Side-chain requirements of a minibinder against a Flavobacteriaceae acyl carrier protein

This site on an acyl carrier protein from Flavobacteriaceae sets a patch of methionine, isoleucine, leucine and valine side chains beside serines and charged residues. A binder must cover the nonpolar surface without stranding the neighboring polar groups away from water or a partner.

Target sequence: MIAKIANYIKQEIANEPLDNLGEQEDLLGSGIIDSMGMIRLISYLEQEFQVTIPAEDMVVENFMTLAHILEFLSKKKGEQ

Starting design, a 74-residue helical minibinder: SRSPREIAEFLGEREAFVREAVRRRRAGLPPPSPERIRAVAREIDRALAPFAGNIFIRDAKARLHRALDGLLRQ

Modelled complex:
């Protein structure tokens, strides 16, 4: 799961080549993802993992690292 | 209301408009009219008004407006 998300970020969102993307790396604070990139990532997560992410869930706390994204997705799938 | 996919598509189409306008200027071709550019800016405001509180959408919107303003100033 984490590998799919990391590969998507590396291939489709990041402006520069990334060799490694740590599970705890701050995606927004590091500049790896800008706001447009984050909206695209959230769209990908909905499609890839069959979840609904409404606008009120689109907050930094849910998406700041790969670890946070995984925790959020696990919670959303449990609610479905 | 629009899904993240629909918002991303909308924003991507507006970014493509800006990229094409810049490309045309660099190639010496006629740019979009100021009226067309202003119409695009109004479309962005209208379409994204429900999301004014969403930090990601707000920032993306602001970046598009700066790019459109740059086209008008040149």

All structures and binding effects described here are computed predictions, not measurements. Each variant is made from and compared with the template, the best design so far. Residues belong to the binder unless assigned to the target.

1. F56D and I57F alter helix 3, where F56 rests against target L28, S35, M38, I39, M58, V59 and V60, and I57 against target I39. The modelled interaction gets much weaker, and no reliable binding mode emerges. Placing a carboxylate in a largely nonpolar pocket is the likely cause, although the bulkier F57 may contribute.

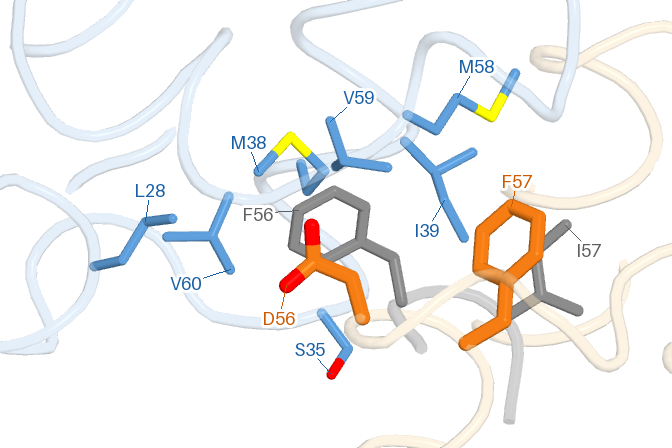
F56D and I57F near target L28, M38, I39 and M58, with old side chains gray, new ones orange and target residues blue. Throughout, dashed lines are the polar contacts of just the one model drawn; the text counts only contacts that most of the models share.

2. E15L changes a helix 1 residue lying against target M36, while F56S replaces the ring in the pocket. The predicted effect is strongly negative, with no dependable placement of the binder. Serine probably leaves the pocket unfilled, but the role of E15L cannot be separated.

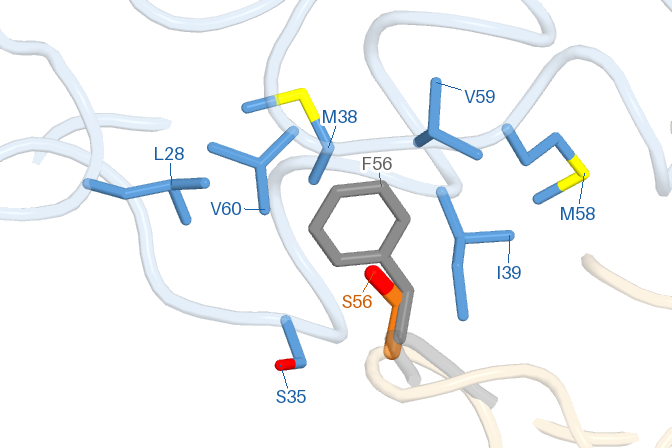
F56S, laid onto the earlier design's pose, near target L28, M38, I39 and M58.

3. E15R, F51L, N54M and F56W are combined. In the template, E15 meets target M36, loop residue F51 grazes target A55, N54 contacts target M58, and F56 occupies the pocket. The calculation strongly disfavors this variant and leaves its docking uncertain. Tryptophan may be too large for the pocket, though any of the four mutations could be responsible.

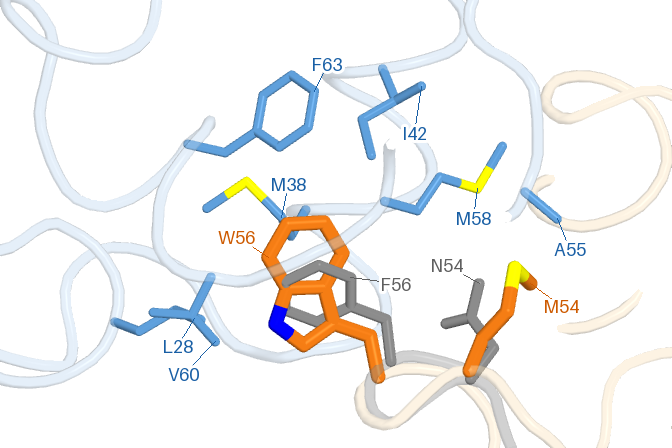
F56W and N54M near target L28, M38, I42, A55 and M58.

4. I7Y and L11M replace helix 1 residues that cover target I39 and M36, respectively. The variant is expected to be a much weaker binder, and its position on the target is unresolved. Tyrosine may fit poorly where a compact aliphatic group sat, and flexible methionine may also pack less well than leucine.

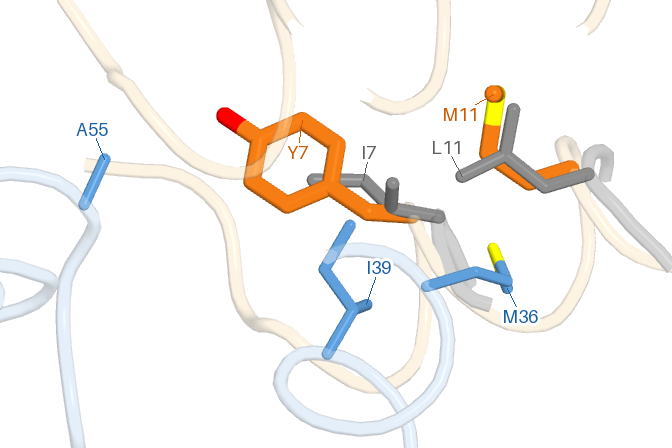
L11M and I7Y near target M36, I39 and A55.

5. I7P and I57L exchange two isoleucines that both contact target I39. The pair is predicted to destabilize the complex. The binder shifts, bringing P7 against target M58 and L57 against target A55 and M58. Although A8 gains target I42 and S43, P4 loses target I42, S43 and E46, and E6 approaches the like-charged target E46. Proline may distort helix 1 and prompt this rearrangement.

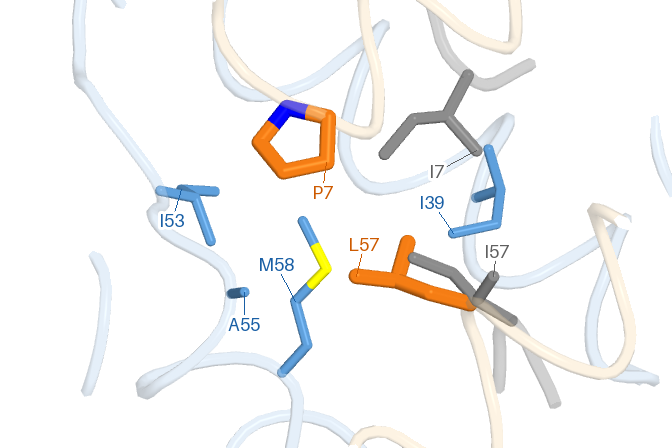
I57L and I7P near target I39, I53, A55 and M58.

6. E15D shortens the acidic side chain beside target M36, and I44L changes a helix 2 residue with no consistent target contact. The modelled interaction gets stronger, and this variant becomes the template. D15 still lies against target M36 and L44 stays off the interface, so the contacts do not explain the gain.

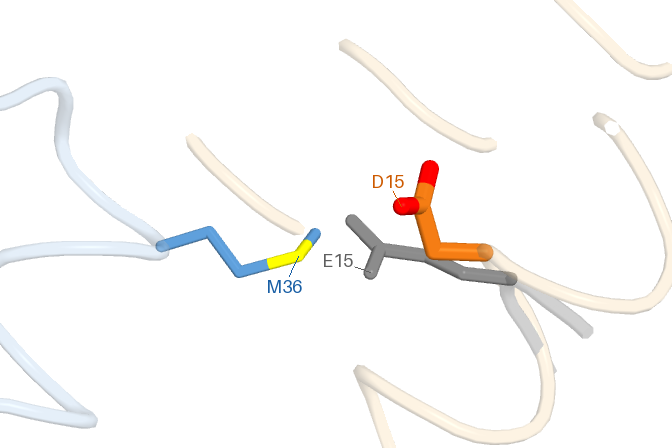
E15D beside target M36.

7. R5Y, F56Y, A60M and L64V are introduced together. R5 skims target S43 and Q47, F56 fills the pocket, here including target I42, and both A60 and L64 contact target M36. A large destabilization is predicted, without a trustworthy bound arrangement. The Y56 hydroxyl may be costly to bury, and M60 may crowd target M36.

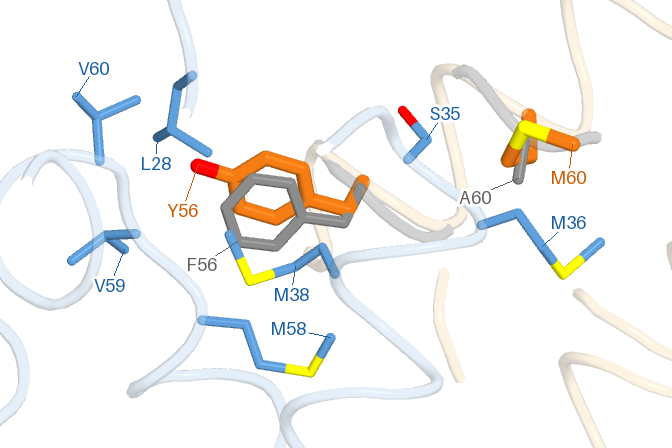
F56Y and A60M near target L28, M36, M38 and M58.

8. This variant carries L11F, I55Q, D59Y and L64I. Beforehand, L64 rests on target M36, while the other contacts are light: L11 with target M36 and I39, I55 with target S35 and M58, and D59 with target S35. The predicted effect is strongly negative. F11 now presses on target M36 and I39, but I57 loses target I39, and Q55, Y59 and I64 only graze target V60, S35 and M36, respectively. The larger F11 may gain contact at its neighbors' expense.

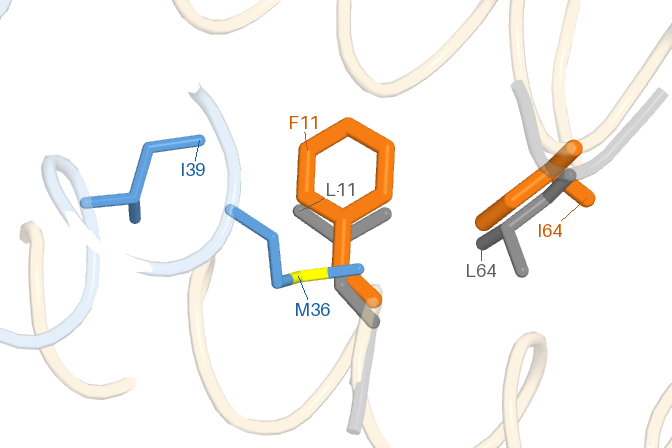
L11F and L64I near target M36 and I39.

9. I7L changes the residue on target I39, and D15E restores glutamate beside target M36. The modelled interaction is essentially unchanged, and the template is retained. E15 adds a salt bridge to target R40 and L11 settles onto target M36, while L7 keeps only light contact with target I39. These changes may offset one another, and an exposed salt bridge often adds little because water competes for both charges.

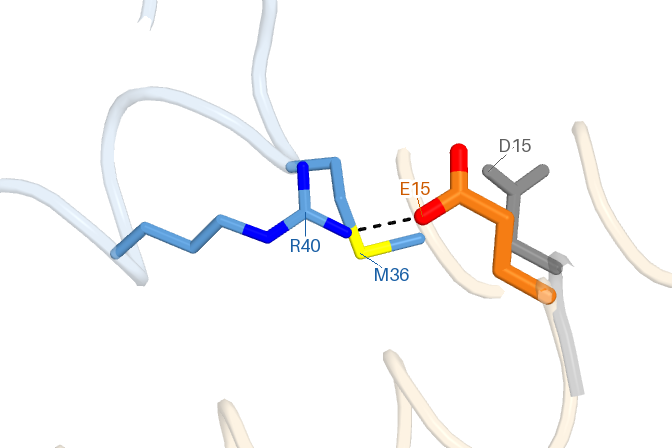
D15E near target M36 and R40.

10. I7L and D15E recur with R2M and I57V. I7 and I57 contact target I39, D15 contacts target M36, and R2 has no persistent target partner. The calculation favors this variant, and all four mutations pass into the template. L7, E15 and V57 touch the target only lightly and M2 remains free; L11 gains target M36 as A60 and L64 lose it. Comparison with variant 9 points to R2M, I57V or both, but the contacts offer no clear reason.

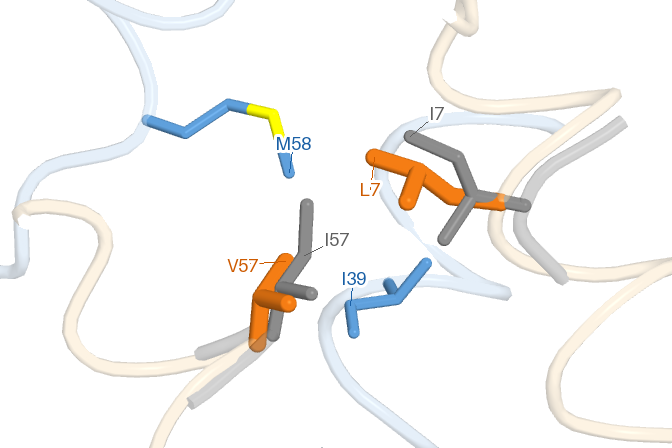
I57V and I7L near target I39 and M58.

11. P4Y, R5K, L11K and F56Y span helices 1 and 3. P4 sits against target I42, S43 and E46, R5 brushes target S43, L11 covers target M36, and F56 holds the pocket. Much weaker binding is expected, and no credible docking is found. Lysine is a poor match for a methionine surface, and F56Y, shared with variant 7, is again a suspect, though never tested alone.

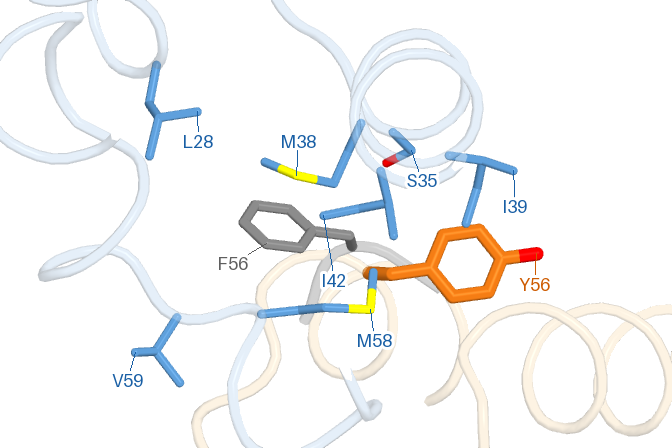
F56Y near target L28, M38, I39, I42 and M58.

12. L11Q, N54D, R63E and Q74S are made together. L11 contacts target M36, N54 contacts target M58, R63 forms a salt bridge with target D34, and Q74 makes no lasting target contact. The mutations are predicted to destabilize the complex severely, leaving its geometry uncertain. Plausibly, E63 repels target D34, while Q11 and D54 increase polarity next to the target's methionines.

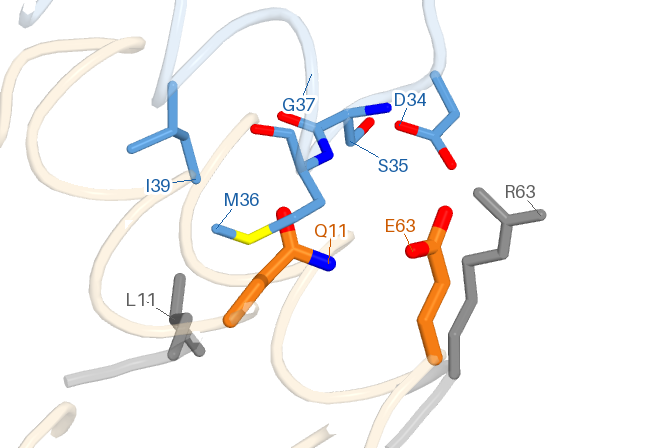
R63E and L11Q, laid onto the earlier design's pose, near target D34, M36 and I39.

13. L7Y replaces a residue in light contact with target I39 and M58, and N54A trims the loop side chain on target M58. The modelled interaction becomes far weaker. Y7 retains those light contacts, A54 reaches target A55 and M58, and I55 gains a backbone hydrogen bond to target M58 and contact with target V59. These additions do not explain the loss, although Y7 also appears in disfavored variant 4.

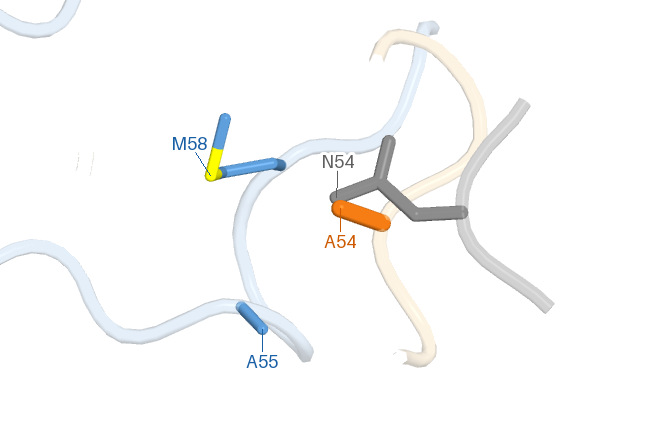
N54A near target A55 and M58.

14. P4R and F56H replace the proline on target I42, S43 and E46 and the phenyl ring in the pocket. The calculation heavily disfavors the pair and cannot place the binder reliably. Histidine, though aromatic, is smaller and more polar than phenylalanine and probably suits the pocket poorly; losing P4 may add to the cost.

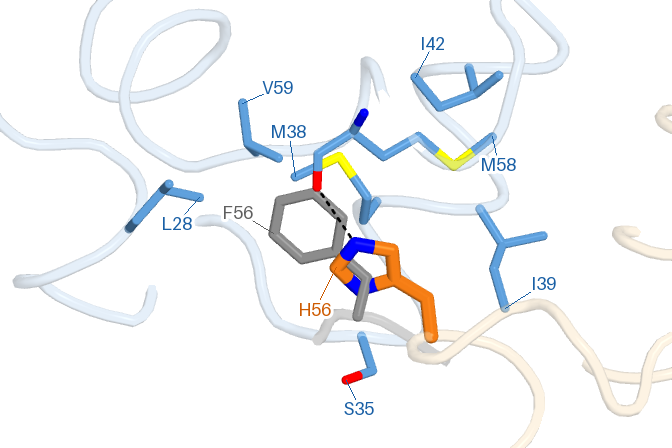
F56H near target L28, M38, I39, I42 and M58.

15. A8D changes the alanine lying against target R40, and R63H replaces the arginine paired with target D34. The predicted effect is positive, making this the new template. D8 forms a salt bridge with target R40 and contacts target S43, whereas H63 only grazes target M36. L11 gains target I39, and E15 and A60 gain target M36, while N54 and D59 lose their packing against target M58 and S35, respectively. The new ion pair and nonpolar contacts may outweigh the lost bridge, but neither mutation is isolated.

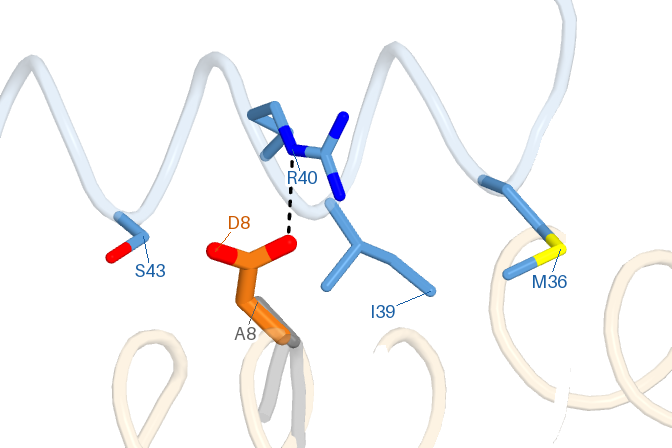
A8D near target M36, I39, R40 and S43.

16. P4L, D8V, I55P and H63D are combined. P4 contacts target I42, S43 and E46, D8 pairs with target R40, I55 skims target S35 and V60, and H63 skims target M36. The variant is expected to be a weaker binder. L4 keeps proline's contacts and adds target M58, which P55 also brushes. V8 meets target I39 and R40 without a salt bridge, D63 has no steady partner, and E15 nears the like-charged target D34. L11 loses target I39 and L64 loses target M36. Poorer charge pairing and this lost packing probably both contribute.

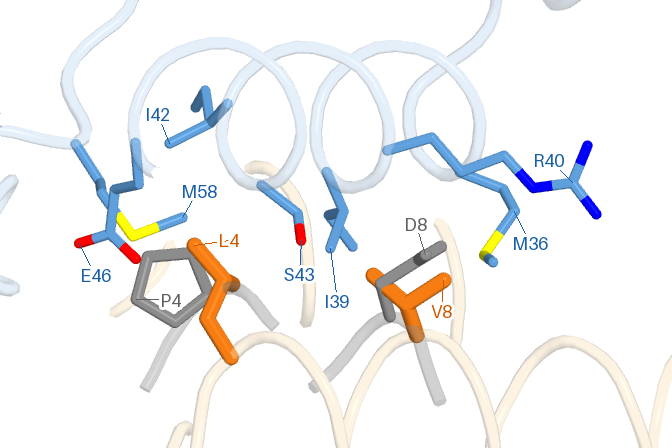
P4L and D8V near target I39, R40, I42, S43, E46 and M58.

The best design is variant 15, which is predicted to bind much more strongly than the starting design and has a confidently modelled interface. It carries R2M, I7L, A8D, I44L, I57V and R63H, with position 15 back at glutamate.

Final sequence: SMSPRELDEFLGEREAFVREAVRRRRAGLPPPSPERIRAVARELDRALAPFAGNIFVRDAKAHLHRALDGLLRQ

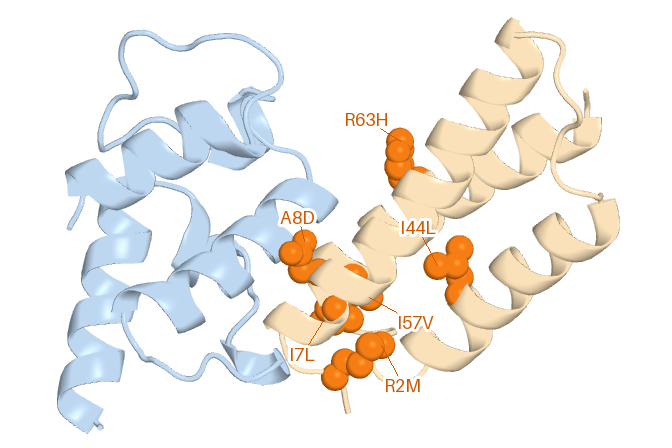
The final complex, with the target pale blue, the binder pale orange and side chains that differ from the start as orange spheres.

The predictions favor phenylalanine at binder position 56, seated among target L28, M38, I39, I42, M58, V59 and V60. Every variant replacing it, whether with aspartate, serine, histidine, tyrosine or tryptophan, is strongly disfavored, although each carries other mutations. Around this ring, the favored design uses modestly sized nonpolar side chains: P4 against target I42, S43 and E46, L11 across target M36 and I39, and A60 and L64 on target M36. At the polar edge, it pairs D8 with target R40 and hydrogen-bonds D59 to target S35. Either acidic residue is accepted at position 15, and a salt bridge to target D34 appears dispensable.

The calculations argue for keeping positions 7 and 57 compact and aliphatic. On the evidence of combined mutations, they argue against tyrosine or proline at 7, polar or charged residues at 11, and acidic groups near target D34.